# Nanobody mutations against a Methanobrevibacter zinc ribbon protein

Target, a viral late gene transcription factor 3 zinc ribbon domain-containing protein from Methanobrevibacter: MNELMCEMCGSNMLTREGGFYVCQACGTKFPANDSPSGGNQQNNDDGSSSELDNLYELARRANENGDSDFAYKYYSEILIKNPNDWEAQFYAGFFRAYSYDFLDERGIDEFYSSIASAVSIVESLDDVEEKKEAIGIFTDETLGLVENYYTSYSEELEYEGPDGEYYAWYINVLLELSYLLNNYGDLVENVTDDSYNDSVDAWIYSIDIHTPLYKHIGFFDMGEHDKYIDTYVEKIHQYNPDYVKPRPKKIFGII

Starting nanobody: ELQLVESGGGLVQAGGSLTVSCAASGFTFSRAAMGWSRQAPGKERELVAGITRFGRTYYADTVKGRFTISRDNAKNTLYLQMNSLKPEDTAMYYCARSDTFFIDDLDDYAYWGQGTQVTVSG

This is the structural model for those sequences.
């Protein structure tokens, strides 16, 4: 059992540098829990700024590597120390959602709650460019996550076939993902003077997810489906009047 | 105004490799799903490959494992690397933009370039 290994790259080449171990293979710093200089330094807050900077470095590296468990861990630790940090608030929720084998309605609701909290923090910021950067990140990550789950579930459906239980679950999850995107778009519409572009992106993705649902009329009323689509088409038209909703795809050999 | 300009086509021997490019302007390239189609003489246009704004890819069965679609958002450029080329790959290759994030059906694409000719001899 290897207990002294770099959490980022797995190297055992660690050297002690002050209050940290430093990985010689990748350069990652880890807090050293022991205090070898004795008990003369009683100011726990003197190390807080350096420890917090190291947590951000660890979190961002885990994020870049797609290491969901470590990213969640480090962003959660940042939130304990800095509860009004929009980056940590968003990514703790994001990587928790990403860690589920199957993202269900509860997991989607938890993720949206994290997004809403992060957006609330962003709304209170003075720096307009920081607001725009944050909303851009939230939009790209949220849409990317939804695309990943849509792709994964659609591939699983092709493998499993039209089984009644998995198929019903699949339709329900697509609806929940579309609701997430609609609520996200509504949430960010007026956060900055151009965040309506992020709203339009999310609303378009929501409509895109509904496109396969045309093939499964037995799960909801055709009129309710059209009404839902038309509501968000009208919202998109406030900003992009040339937008045309996607047409239902023909099923090869059937229609 | 939206423009898609393909380049890099030419004559290549069977088994060889070629990369075609598409320079895009008039829209936010980094937010668009993109793709390639082709049309051989006397045949219908067929979808070759697609790529979403987040890098997820689609390939037609006839090119899977031989062709690679990629994008460079900093240069607003779409690429198609074609390896192990066959005479059957001879076609006009068209760059396209999707109006949705779907990339796996020819009908997903609304805007097309003028094309670049690829001819595979042997």
């Amino acid at each position: 059992m290897n207990e002294l290994m770099c959490e980022m790259c797995g190297s055992n080449m660690l050297t002690r540098e002050g209050g940290f171990y430093v990985c010689q293979a990748c350069g990652t710093k880890f807090p050293a829990n022991d205090s070898p200089s004795g008990g003369n330094q009683q100011n726990n807050d003197d190390g807080s700024s350096s420890e917090l900077d190291n947590l951000y470095e660890l979190a961002r590296r885990a994020n870049e590597n797609g290491d969901s468990d470590f990213a969640y861990k480090y962003y959660s630790e940042i939130l304990i120390k800095n509860p009004n940090d929009w980056e940590a608030q968003f990514y703790a929720g994001f990587f928790r959602a990403y860690s589920y084998d199957f993202l269900d309605e509860r997991g989607i609701d938890e993720f949206y709650s994290s997004i809403a909290s992060a957006v609330s923090i962003v709304e209170s910021l003075d720096d307009v460019e920081e607001k725009k950067e944050a909303i851009g990140i939230f939009t790209d990550e949220t849409l990317g996550l939804v695309e990943n789950y849509y792709t994964s579930y659609s591939e699983e459906l092709e493998y499993e076939g039209p089984d009644g239980e998995y198929y019903a679950w699949y339709i329900n999850v697509l609806l929940e993902l579309s609701y997430l995107l609609n609520n996200y778009g509504d949430l960010v519409e007026n956060v900055t003077d151009d965040s309506y572009n992020d709203s339009v992106d999310a609303w378009i993705y929501s409509i895109d997810i509904h496109t396969p649902l045309y093939k499964h009329i037995g799960f909801f009323d055709m009129g309710e489906h059209d009404k839902y689509i038309d509501t968000y088409v009208e919202k998109i038209h406030q900003y992009n009047p040339d937008y045309v909703k996607p047409r239902p795809k023909k099923i090869f050999g059937i229609i | 105004e939206l423009q898609l300009v393909e380049s890099g086509g030419g004559l290549v021997q069977a088994g060889g490799s070629l990369t075609v490019s598409c320079a895009a302007s008039g829209f936010t390239f980094s937010r668009a799903a993109m793709g390639w189609s082709r049309q051989a003489p006397g045949k219908e246009r067929e979808l070759v490959a697609g790529i979403t704004r987040f890098g997820r890819t689609y390939y037609a069965d006839t090119v899977k494992g031989r062709f690679t679609i990629s994008r460079d958002n900093a240069k607003n450029t779409l690429y198609l690397q074609m390896n192990s080329l066959k005479p059957e790959d001879t076609a006009m290759y068209y760059c396209a933009r999707s109006d949705t994030f779907f990339i796996d059906d020819l009908d997903d694409y609304a805007y097309w370039g003028q094309g670049t000719q690829v001819t595979v001899s042997g």

Numbering was sequential along each chain; residues named here from 139 upward belong to the target, the rest to the binder. The site was largely helical, mixing acidic residues (D140, E147, D201, D208) with nonpolar surface (L143, G144, Y150, Y205, I209), beside a loop carrying P246 and K249. All structures and binding outcomes were computed, and confirming them would take experiments. Each design was made from, and compared with, the best one so far, called the template.

## CDR2 and CDR3 across the site

Binding was examined for F54->N/F102->K, and the prediction was a large loss relative to the template. Binder F54 had covered target D140, L143, G144 and Y205, while F102 had rested against Y150, D208 and P212. The mutant could not be placed reliably. Replacing both rings with polar groups probably cost nonpolar burial.

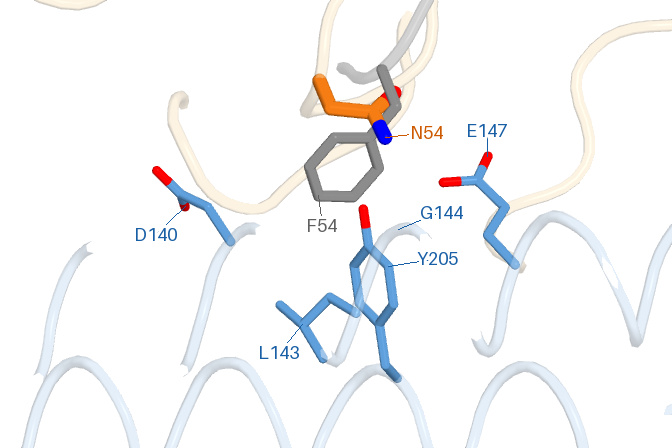
F54->N near target L143, G144 and Y205, with the old side chain gray, the new one orange and target residues blue. Dashes in these pictures mark polar contacts in a single prediction; the text follows the consensus of the predictions, so the two can differ.

A quick pass on R53->Y/D108->Q suggested that it badly hurt predicted binding. Binder R53 had formed salt bridges with target D140 and D201, and D108 with K249. Neither neutral replacement could supply that charge pairing, and no dependable binding geometry emerged.

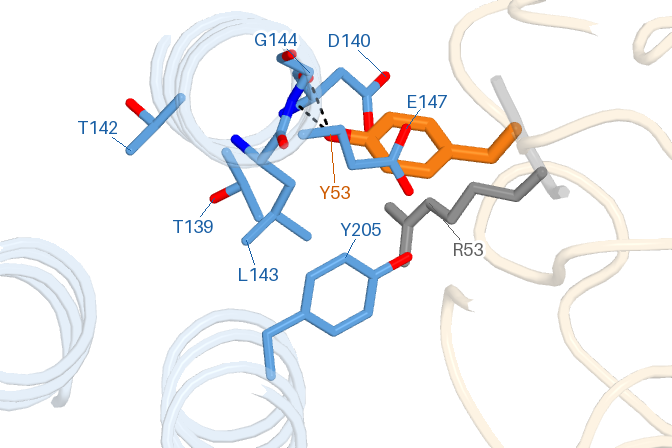
R53->Y near target D140, L143 and Y205.

The computed effect of R56->K/D104->S on binding was detrimental. Binder R56 had paired with target E147 and hydrogen-bonded to T151; lysine kept the charge but bonded to and leaned on N148 instead. Serine at 104 lost a glancing contact with target K249. Either mutation could have been responsible.

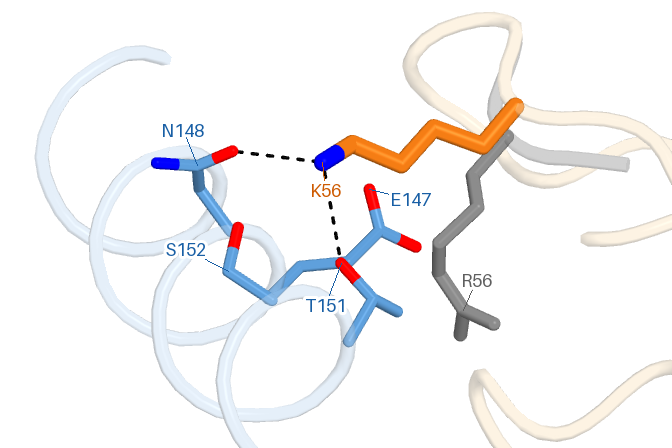
R56->K near target E147, N148 and T151.

For R56->N/D105->E, the predicted verdict was a gain. Binder N56 gave up the salt bridge but hydrogen-bonded to target E147 and N148, and F54 added contact with E147. Glutamate at 105, one carbon longer than aspartate, turned a faint contact with target K249 into a salt bridge. The extra reach plausibly helped, though neither mutation was isolated. Both entered the template.

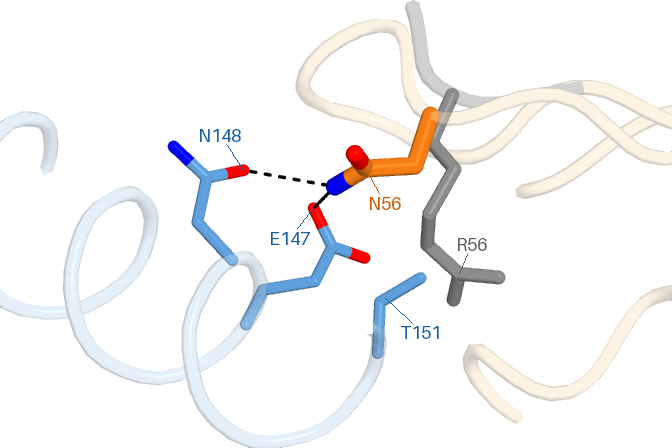
R56->N near target E147, N148 and T151.

Modelling T100->S gave a gain in binding over the template. Binder T100 had sat against target D208 and P246, whereas serine, lacking the methyl group, only grazed D208. The contacts did not explain the improvement. S100 was carried forward.

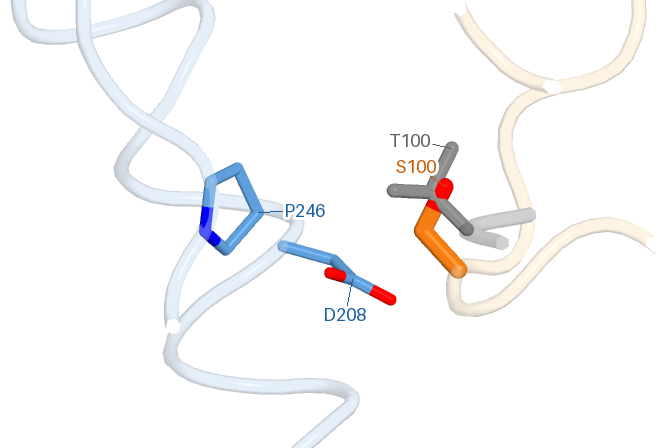
T100->S near target D208 and P246.

## The helical face around target D140 and Y205

R53->K/E105->A appeared to hurt modelled binding severely. Binder K53 kept the salt bridge to target D201 but not to D140, perhaps because lysine lacks arginine's broad charged head. A105 lost the pairing with target K249. A new bridge from binder R31 to target D198 evidently did not compensate.

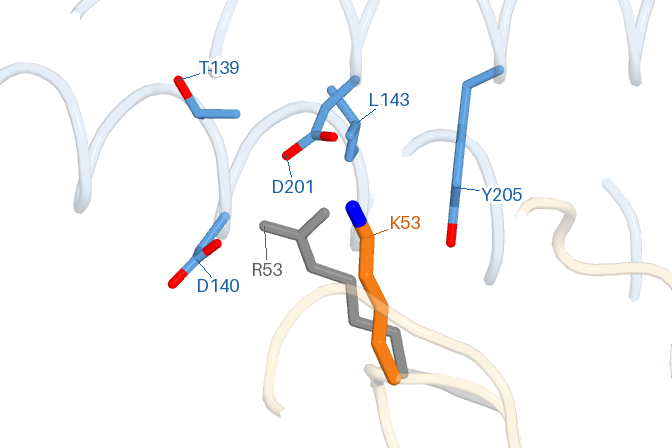
R53->K near target D140 and D201.

The predicted effect of F101->H was strongly detrimental. Binder F101 had nestled among target Y150, Y205, D208 and I209. Histidine kept the backbone hydrogen bond to D208 and added another bond to it, but lay against I204 and Y205, leaving Y150 and I209. Binder F54 also lost target Y205, and N56 lost N148 and T151. The smaller, more polar ring apparently suited this surface poorly.

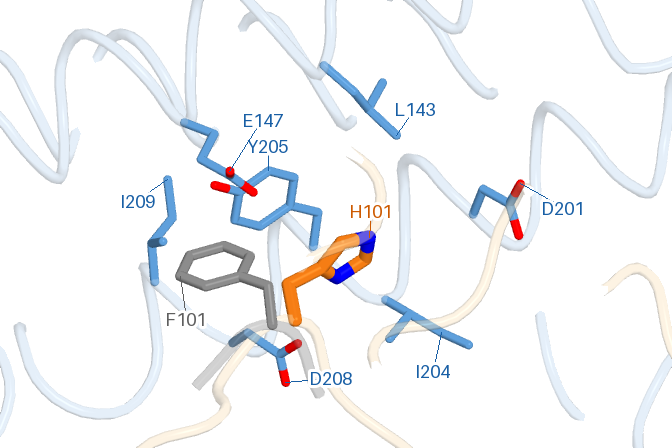
F101->H near target I204, Y205, D208 and I209.

For R53->L/N56->W, the computed verdict was a large loss. No trustworthy complex was obtained. Leucine could not replace binder R53's bridges to target D140 and D201, and tryptophan put bulk where N56 had bonded to E147 and N148. Either could have disrupted the fit.

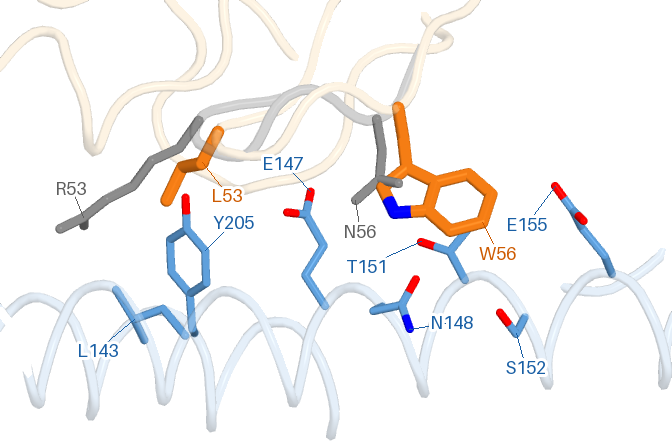
R53->L/N56->W near target L143, E147, N148 and T151.

Examination of F54->S/D108->Y showed a loss in predicted binding. Binder S54 traded the ring's broad coverage for a hydrogen bond to target E147. Y108 lay against target K249, where the template's D108 no longer had a stable partner. Binder R31, S100 and F101 gained contacts while N56 lost some. The missing ring was a likely, but unisolated, cause.

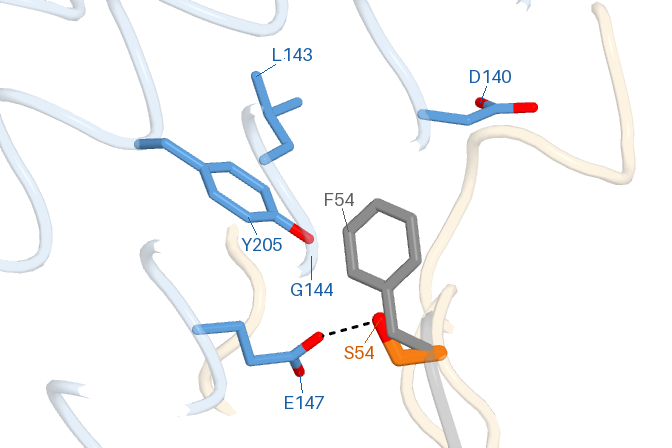
F54->S near target L143, E147 and Y205.

A quick look at F54->Y pointed to much poorer modelled binding. Tyrosine retained the ring's contacts and added a hydrogen bond to the backbone of target D140, while binder N56 lost touch with T151. These small differences did not explain so large a drop; partly burying the hydroxyl may have been costly.

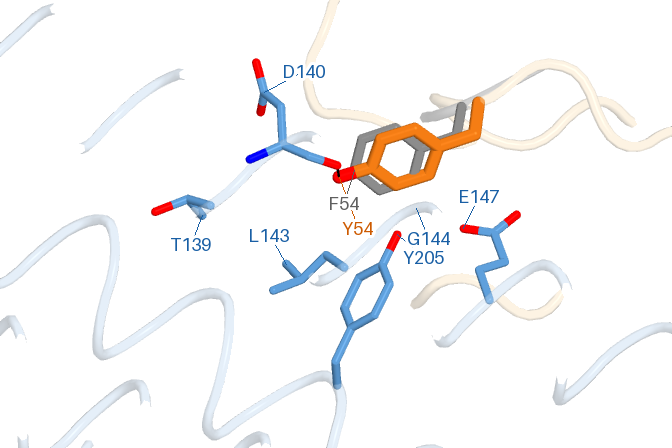
F54->Y near target D140, L143 and Y205.

The effect of R53->F on computed binding was sharply unfavorable. The bridges to target D140 and D201 disappeared, and binder F53 settled onto D140, L143, G144 and Y205, while F54 lost D140, L143 and Y205. The neighboring rings seemed to compete for one patch. New bridges from binder R31 to target D140 and D198 did not rescue the design.

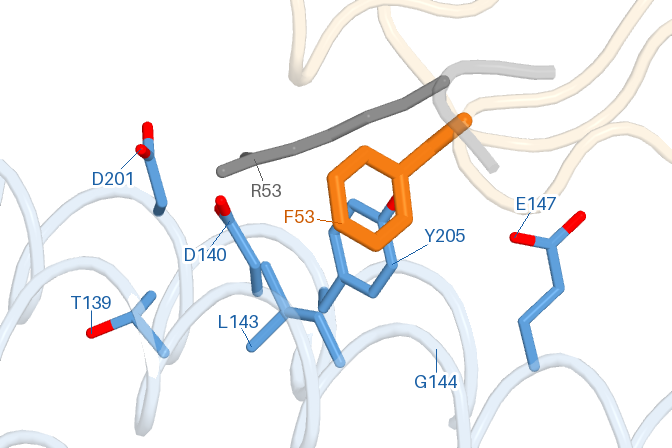
R53->F near target D140, L143, D201 and Y205.

## From the helices to the target's P246 loop

For F102->L/D108->Y, the predicted verdict was a gain. Binder L102 kept target Y150 and D208 and exchanged P212 for T211 and P246. Y108 also met P246, where aspartate had made no lasting contact. Binder S100 gained a hydrogen bond to D208, F101 reached E147 and E105 lay against K249, although N56 lost N148 and T151. Covering the nonpolar proline ring may have helped, but the credit belonged to the pair. Both joined the template.

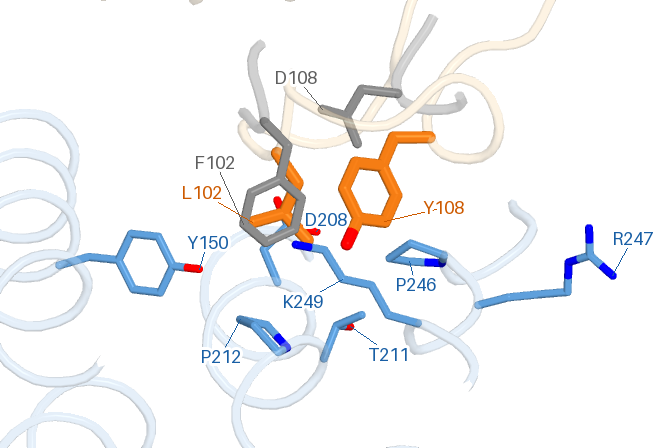
F102->L/D108->Y near target Y150, D208, T211 and P246.

Binding was modelled for F54->G/D107->Y, and the result was a loss against the template. Without a side chain, binder G54 left target D140, L143, G144 and Y205 and merely brushed E147. Position 107, previously unengaged, now met target P246, R247 and P248. The added loop contact apparently could not make up for the vacated patch.

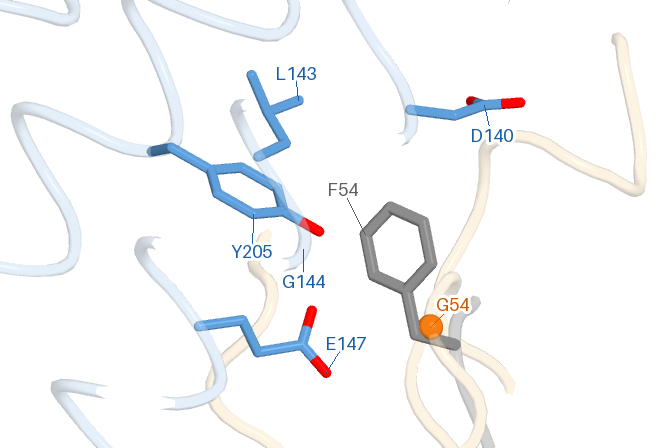
F54->G near target L143, G144, E147 and Y205.

F101->Y/L102->Y seemed to damage predicted binding heavily. Binder Y101 kept most of its contacts but lost target I209. Y102 bonded to the backbone of target D208 and touched P212, giving up Y150 and T211. Added polarity or bulk may have been unwelcome at either position.

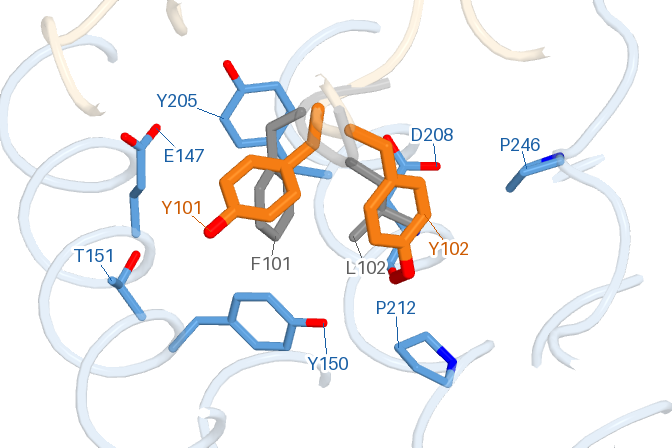
F101->Y/L102->Y near target Y150, Y205, D208 and P212.

The modelled effect of F54->V/S100->T was highly detrimental. Binder V54 reached only target G144 and E147, suggesting that a short nonpolar group could not span the patch. T100 traded the hydrogen bond to target D208 for close contact with D208 and P246. The binder shifted, and its Y108 came away from P246.

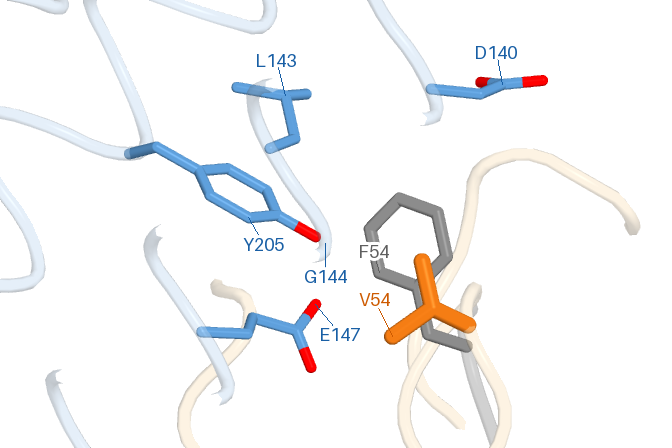
F54->V near target L143, G144, E147 and Y205.

For D99->Q/L102->F, the computed verdict was a large loss. Binder D99 had skimmed target I204 and Y243; glutamine bonded to the backbone of V244. F102 kept target Y150 and D208 but swapped T211 and P246 for G253, I254 and I255. The binder moved, gaining loop contacts through D104 and E105 while T52 stopped resting on target E147 and F54 on Y205. The loosened hold on the helices may have outweighed those gains.

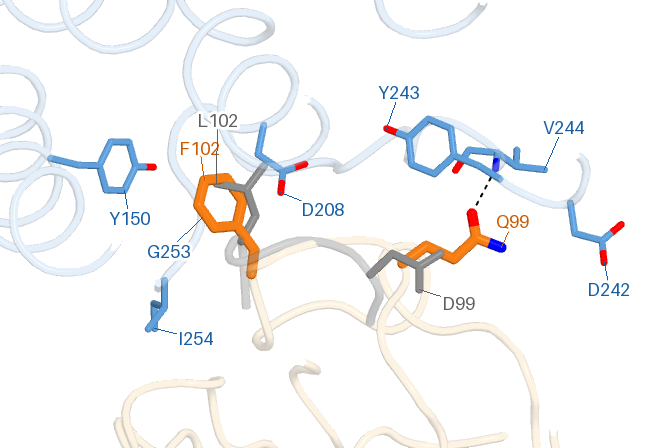
D99->Q/L102->F near target Y150, D208, Y243, V244 and I254.

## The whole interface

The best design carried R56->N/T100->S/F102->L/D105->E/D108->Y. It was predicted to be far better than the start, with a confidently modelled interface.

Its sequence: ELQLVESGGGLVQAGGSLTVSCAASGFTFSRAAMGWSRQAPGKERELVAGITRFGNTYYADTVKGRFTISRDNAKNTLYLQMNSLKPEDTAMYYCARSDSFLIDELDYYAYWGQGTQVTVSG

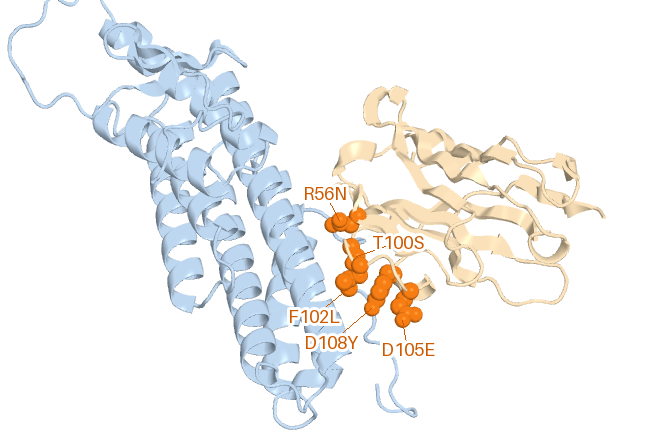
The final complex, with the target pale blue, the binder pale orange and the mutated side chains as orange spheres.

The predictions favored a binder core of arginine at 53, bridging target D140 and D201, and phenylalanines at 54 and 101, covering the surface around L143, Y150, Y205 and I209. Binder R31 and T52 also engaged target D201 and E147 but were never varied. Around this core, serine was preferred to threonine at 100. The other gains were established only in pairs: neutral, hydrogen-bonding N56 at target E147 with acidic E105 at K249, and aliphatic L102 with aromatic Y108 against P246.

The predictions argued against replacing R53, even with lysine, and against shrinking either core ring or making it more polar. Extra hydrogen bonds or loop contacts did not rescue any design that altered those positions.